The target is RsmD, a bacterial methyltransferase that modifies guanine 966 of 16S rRNA. The site considered here is a mostly helical surface, where a hydrophobic patch is bordered by charged and polar side chains.

The target sequence is: MRIISGESRGRKISHDRSGDLRPTSARVREAVFDIIQPYIEGARFLDLFAGTGAVGIEAASRGADNVTFVEISGRRADKLKKVADSFGMKDKVRIIKGEAVAFLRSHDESVYDIIFADPPYKYRYINELVEIIYNKGILRRGGILIIEHDARKKLTDVTGDLIMEKAYRYGDSTITKYRRMDE

The starting binder, a 73-residue helical miniprotein, is: QLEEPTEEERQAWMSMTMELMEEFPKMSPEERQAKVEAKIDEKLFKIFQAMLAKQGKEVKSLSDIVAWIEDLL

Computed backbone of the complex, before any changes:
Amino acid sequence: MRIISGESRGRKISHDRSGDLRPTSARVREAVFDIIQPYIEGARFLDLFAGTGAVGIEAASRGADNVTFVEISGRRADKLKKVADSFGMKDKVRIIKGEAVAFLRSHDESVYDIIFADPPYKYRYINELVEIIYNKGILRRGGILIIEHDARKKLTDVTGDLIMEKAYRYGDSTITKYRRMDE
Amino acid sequence: QLEEPTEEERQAWMSMTMELMEEFPKMSPEERQAKVEAKIDEKLFKIFQAMLAKQGKEVKSLSDIVAWIEDLL
């Protein structure tokens, strides 16, 4: 028997089945796009821990004006370029081979409308990322920062003008939304 | 002659491709074939066929889609 917390009491004993069989990553990605959909058309999007690039590619397909991917693995970055080319997105994507903090610290001009960060499981410096994003002015005013992280990780509510608006729990993951306040 | 996919159909193709790319590394060859058979119906197959034809690639079966995804890994 599978134990599901909260109000997952949609199951009856006679129907002891879950209705959503999708992988957790697909459910989390759907949730991310439910949150950011109002902001994505024409947006300058940063996928700070790109991985396969699934989130940044979907942002581009949903109308983001351009997407920057930061990926530490040169092999994954090269494959992401191949994927973007296969999708006809060459003119919309920029792929940076590098470490996320180094990218943020070297950054001195671009202003993003949406920043997405899905750091690796053991990543310990999420609050430092938020501070750097604030200090470098990399997120435009009114822009949003979305962080997918371990549900047990506690993020700072306020970092300068970056304010945590909401956190959404999906199993062992949490999606945290920051907004950079207007003036 | 292949019909031009709609914007929604292009988005479905890209979304399915990315999902399969994330899942395939965790799967055996047999599991990959089964996943594609379960996820790609006739409508989505024709969309893959049309989109890959634009790249000069002929898709005759679901196995051709598996091979294309594997090449992206």

All structures and binding outcomes described here are computational estimates, and none has been measured.

In the starting model, the binder's first helix lays W13, M14, T17 and M18 against target F87. Binder M18 also reaches target T52, A54, I57 and V83, while binder M21 meets V83 and binder E22 pairs with target R29. The binder's Q55 and its C-terminal D71, L72 and L73 engage the target helix bearing K79, K82 and S86. Each variant is built on, and compared with, the best design so far, termed the reference.

The E7M/M14A variant is predicted to be a far worse binder than the reference. Binder E7 only grazes target S61, whereas M14 rests against target S61, F87 and M89. The variant cannot be placed reliably on the target, so its contacts are unknown. Truncating M14 is the likelier cause, although the pair does not separate the two mutations, and neither is kept.

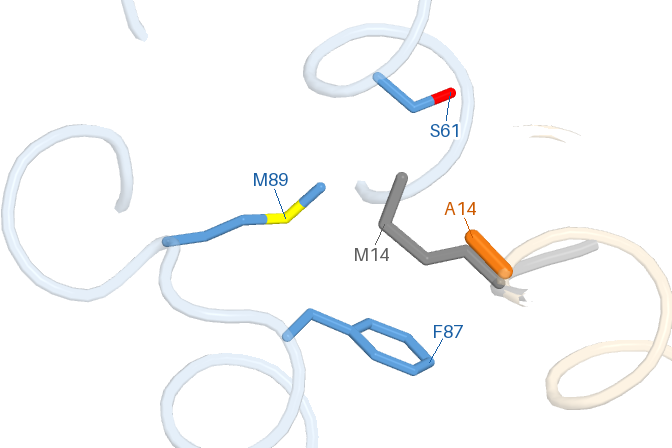
Binder M14A near target S61, F87 and M89, with the variant laid onto the earlier design's pose, the old side chain in gray, the new in orange and target residues in blue. These views use one predicted model apiece and draw its polar contacts as dashes; the description keeps to bonds found in a majority of the models.

As a variant of the reference, L72F is modelled as a stronger binder. In the binder's fourth helix, leucine contacts target K82 and V83, and phenylalanine keeps both while adding S86. The larger ring probably covers more of this target helix. The variant becomes the reference.

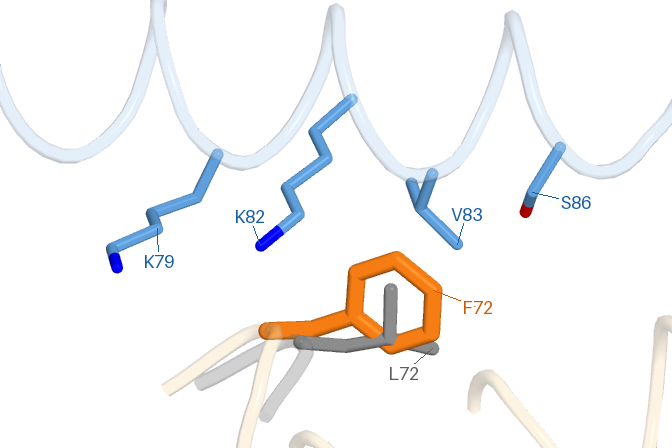
Binder L72F beside target K79, K82, V83 and S86.

With S15R and S28T introduced, predicted affinity rises. Binder S15, in the first helix, has no lasting partner, but arginine forms a salt bridge to target E58, despite lying near the positive target R62. Binder loop position 28 makes no stable contact in either form, so the salt bridge is a plausible, though not isolated, cause. Both mutations are carried forward.

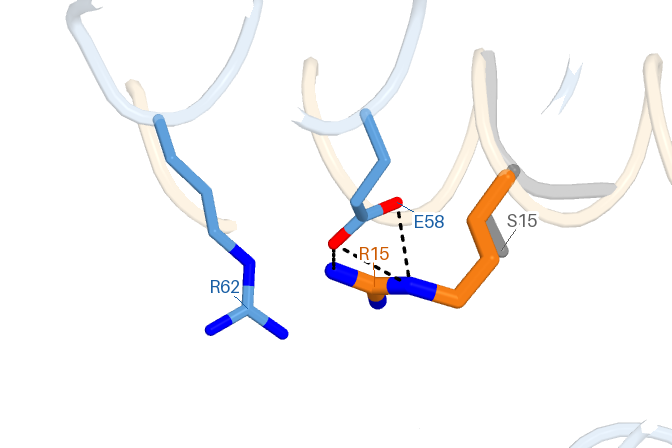
Binder S15R with target E58 and R62.

For M14I with D71S, the predicted outcome is essentially no change in affinity. Isoleucine retains target F87 but loses S61 and M89. Binder D71 has no persistent contact in this reference, while serine bonds through its backbone to target K82. Either isoleucine suffices or the two effects offset each other, and the reference stands.

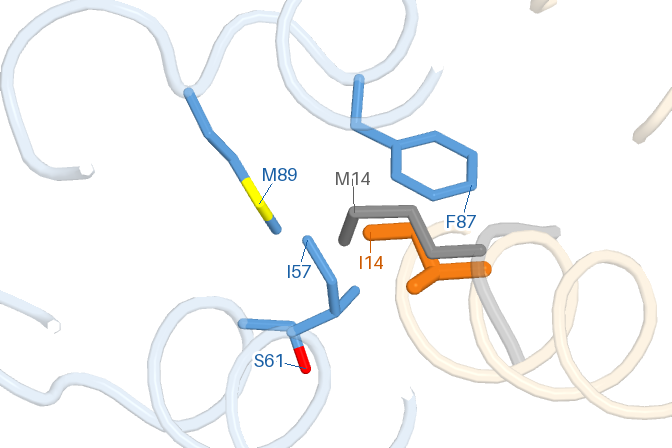
Binder M14I among target I57, S61, F87 and M89.

When K35R and D71S are applied, binding is expected to remain much the same. Position 35, in the binder's second helix, engages the target with neither side chain, and S71 merely brushes target K82. With so little altered at the interface, a neutral result is reasonable. Neither mutation is retained.

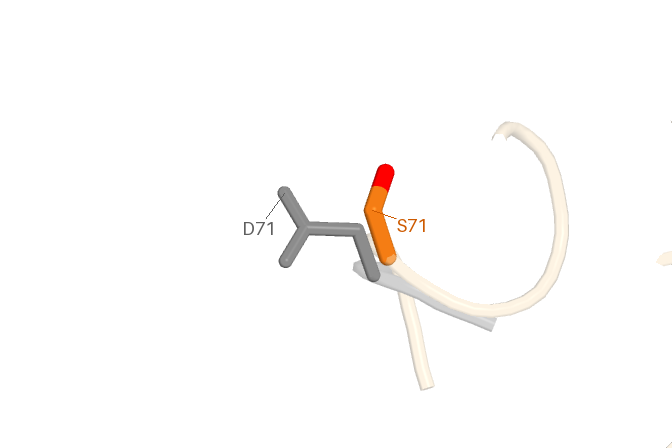
Binder D71S, with no target residue near enough to be drawn.

The E22K/K39R variant is a worse predicted binder than the reference and is set aside. Binder E22 forms a salt bridge with target R29 and a hydrogen bond with target T52. Lysine still lies against T52 but loses both bonds, and a new contact between binder M18 and target G53 does not appear to compensate. Since binder position 39 stays out of contact, the charge reversal is the probable cause.

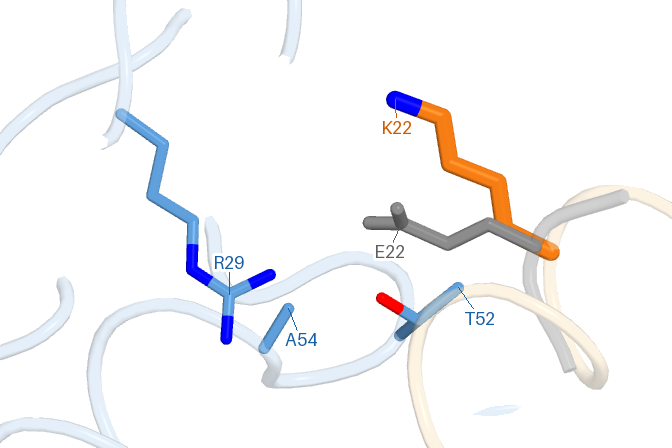
Binder E22K with target R29, T52 and A54.

As a variant of the reference, L73W is computed to be a weaker binder. In this reference the binder's last residue makes a backbone hydrogen bond to target R75, which tryptophan exchanges for packing against target K79. The polar contact may be worth more than the added bulk, and leucine stays.

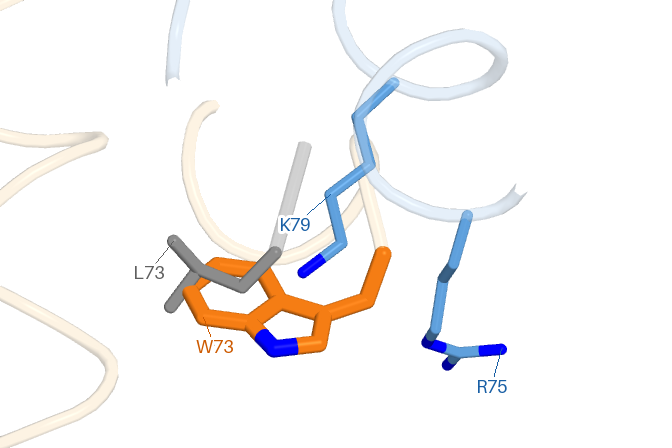
Binder L73W with target R75 and K79.

With M14A introduced alone, predicted affinity falls sharply, so methionine is kept. Alanine touches target F87 but no longer reaches S61 or M89, and this mutation could by itself account for the E7M/M14A result. Isoleucine loses the same partners without an overall penalty, however, so the lost contacts are an incomplete explanation. Alanine may simply bury too little nonpolar surface.

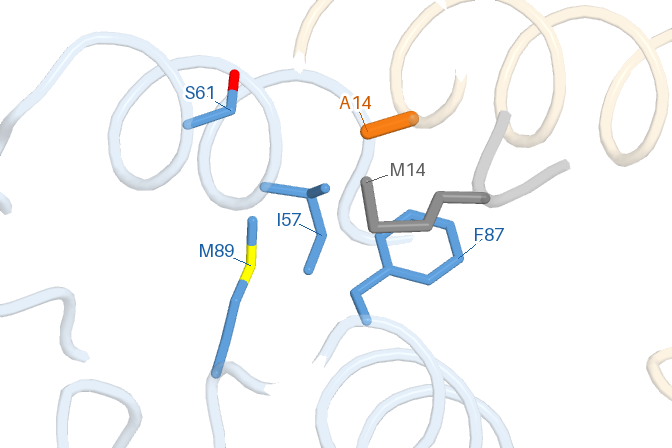
Binder M14A among target I57, S61, F87 and M89.

For Q55I with L73K, the predicted outcome is a loss of affinity. In the binder's third helix, isoleucine still touches target S86 but cannot reproduce glutamine's hydrogen bond to its backbone. Binder K73 loses the bond to target R75 and only skims K79. Either loss could be responsible, and both mutations are dropped.

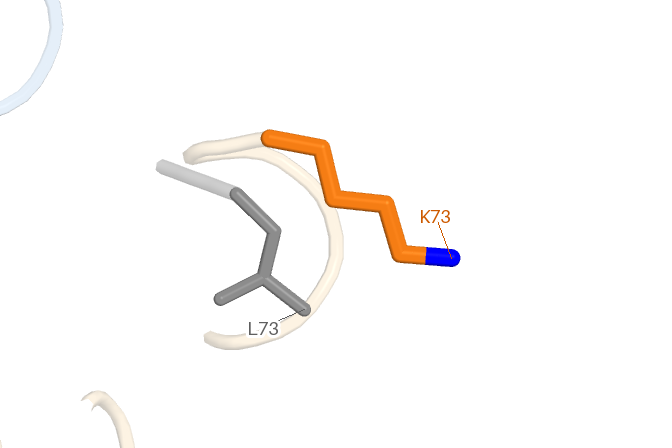
Binder L73K, with no target residue within drawing distance.

When M14F and F72H are applied, binding is expected to weaken greatly. Both new side chains keep their predecessors' partners, binder H72 adds a hydrogen bond to target S86, and binder Q11 gains contact with target R62. The contacts therefore do not explain the result. A rigid ring may fit poorly at binder position 14, or histidine may be too polar at 72. The reference is unchanged.

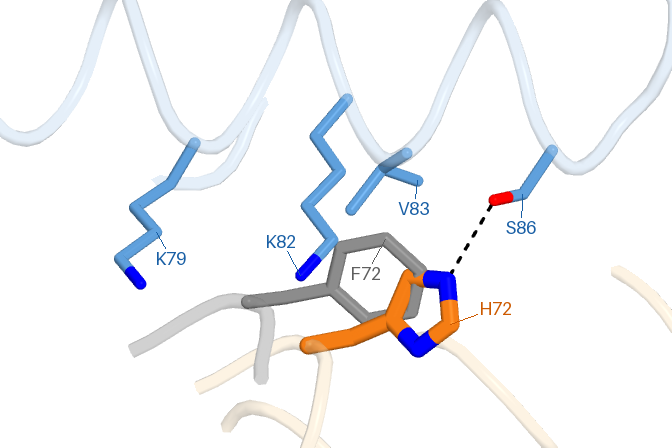
Binder F72H beside target K79, K82, V83 and S86.

The M18F/F72G variant is predicted to bind far worse than the reference and is discarded. Binder F18 keeps methionine's partners and adds target G53, although binder E22 no longer packs against target T52. Glycine at binder position 72 gives up target K82, V83 and S86, leaving a marginal contact with K79. Removing the ring, and perhaps loosening the helix, is a likely cause, but crowding by F18 cannot be excluded.

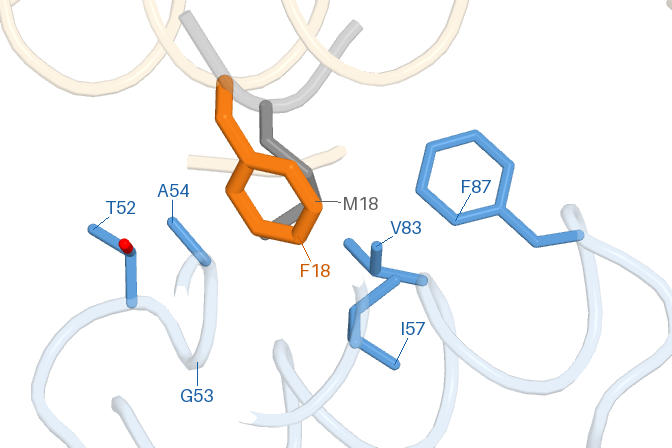
Binder M18F among target T52, G53, A54, I57, V83 and F87.

As a variant of the reference, M16T/M21I is a stronger predicted binder. Binder M21 contacts target V83 alone, whereas isoleucine spans V83 and T52, and the backbone of binder D71 gains a hydrogen bond to target K79. Binder position 16 has no stable partner before or after. The branched isoleucine may fit the edge of the patch better, though its effect is not isolated. Both mutations enter the reference.

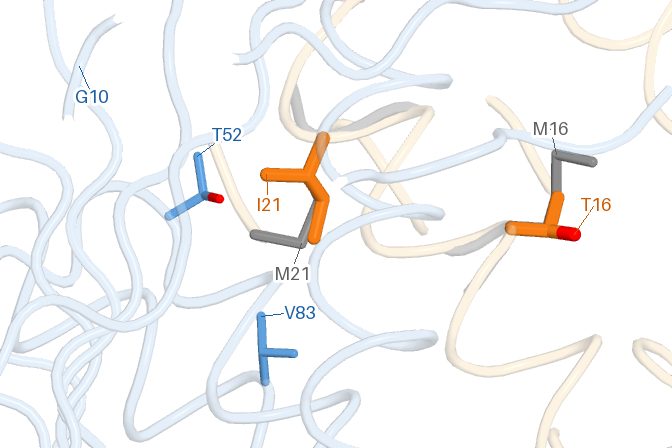
Binder M21I and M16T, with target G10, T52 and V83.

With K35R and D71S introduced into this new reference, computed affinity holds roughly steady, and neither is adopted. Binder position 35 again makes no lasting contact. The D71 backbone now bonds to target K79 and K82, and serine preserves only the latter bond, suggesting that neither the aspartate side chain nor the K79 bond is essential.

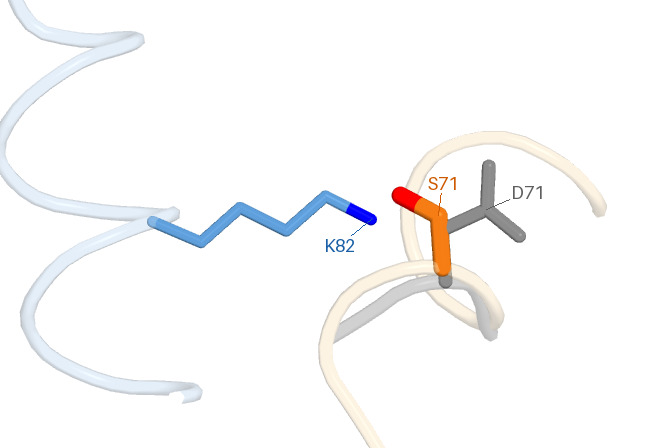
Binder D71S with target K82.

For M14L with R15Y, the prediction is a loss of affinity. Leucine keeps target S61 and F87 but trades M89 for I57, while tyrosine replaces the salt bridge with packing against target I3 and E58. Binder Q11 and I21 also lose their packing against target S61 and V83, respectively. The missing charge or a shifted first helix could be responsible, and the variant is not kept.

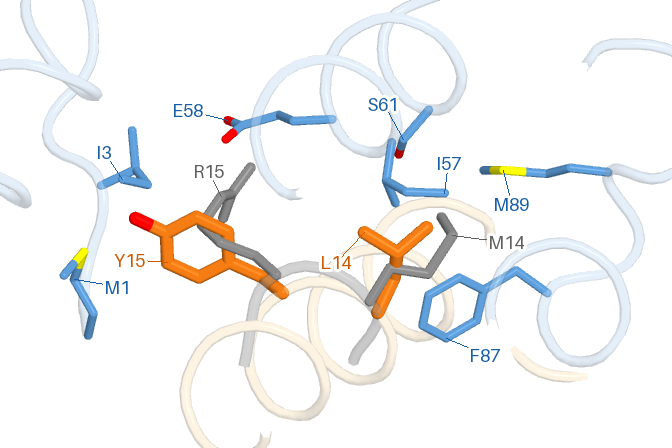
Binder M14L and R15Y with target M1, I3, I57, E58, S61, F87 and M89.

When I21A and F72L are applied, binding is expected to weaken severely, so the reference stands. Alanine loses target T52 and V83, and leucine holds only V83. Backbone hydrogen bonds from binder D71 to target K79 and from binder L73 to target R75 also disappear. Shrinking two side chains that share V83 probably loosens this end of the interface.

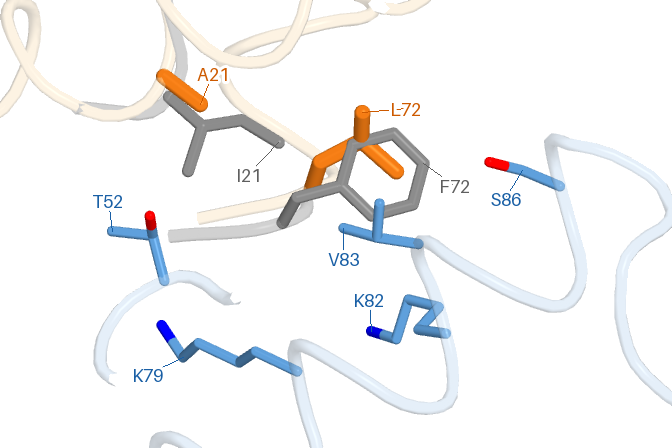
Binder F72L and I21A with target T52, K79, K82, V83 and S86.

The Q11M/M14K variant is modelled as a worse binder than the reference. Binder M11 still touches target S61 but lacks glutamine's hydrogen bond to its backbone. Binder K14 keeps target F87 and M89 while losing S61, and binder I21 loses target V83. The missing bond and a charge beside nonpolar residues may both contribute. Neither mutation is carried forward.

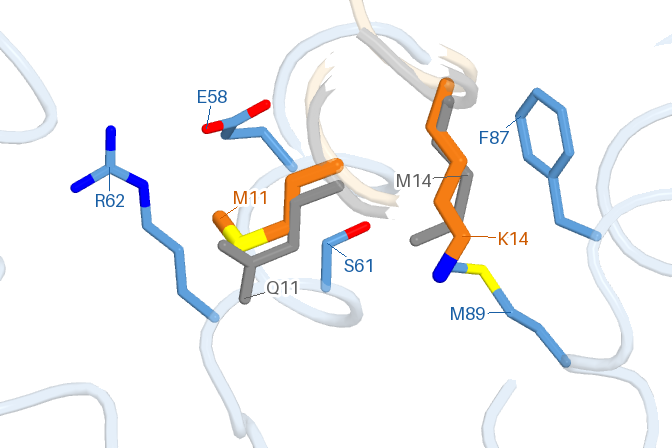
Binder M14K and Q11M with target E58, S61, R62, F87 and M89.

The best design overall carries S15R, M16T, M21I, S28T and L72F. It is predicted to bind far better than the starting design, with a confidently modelled interface.

Its sequence is: QLEEPTEEERQAWMRTTMELIEEFPKMTPEERQAKVEAKIDEKLFKIFQAMLAKQGKEVKSLSDIVAWIEDFL

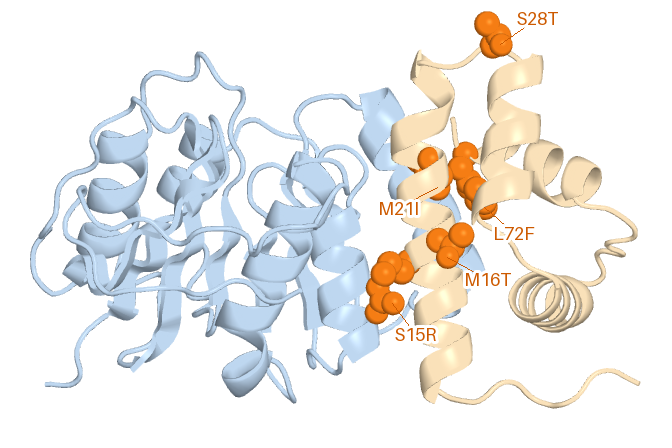
The whole final complex, with the target in pale blue, the binder in pale orange and side chains that differ from the start as orange spheres.

Taken together, the predictions favor a binder that covers target F87 and V83 with substantial nonpolar side chains. On the binder's first helix these are M14, M18 and I21, supported by W13 and T17, with isoleucine apparently tolerated at 14. On its fourth helix, phenylalanine is preferred to leucine at 72. Around this core, the favored designs pair binder R15 with target E58 and binder E22 with target R29, and keep hydrogen bonds from binder Q11, Q55 and the L73 backbone to target S61, S86 and R75, respectively. Binder positions 35 and 71 appear tolerant of the mutations tried. The predictions argue directly against alanine at binder position 14 and tryptophan at 73. Less certainly, because the evidence comes from paired mutations, they disfavor shrinking positions 21 and 72, placing polar or charged residues in the core, and giving up the surrounding salt bridges and glutamine hydrogen bonds.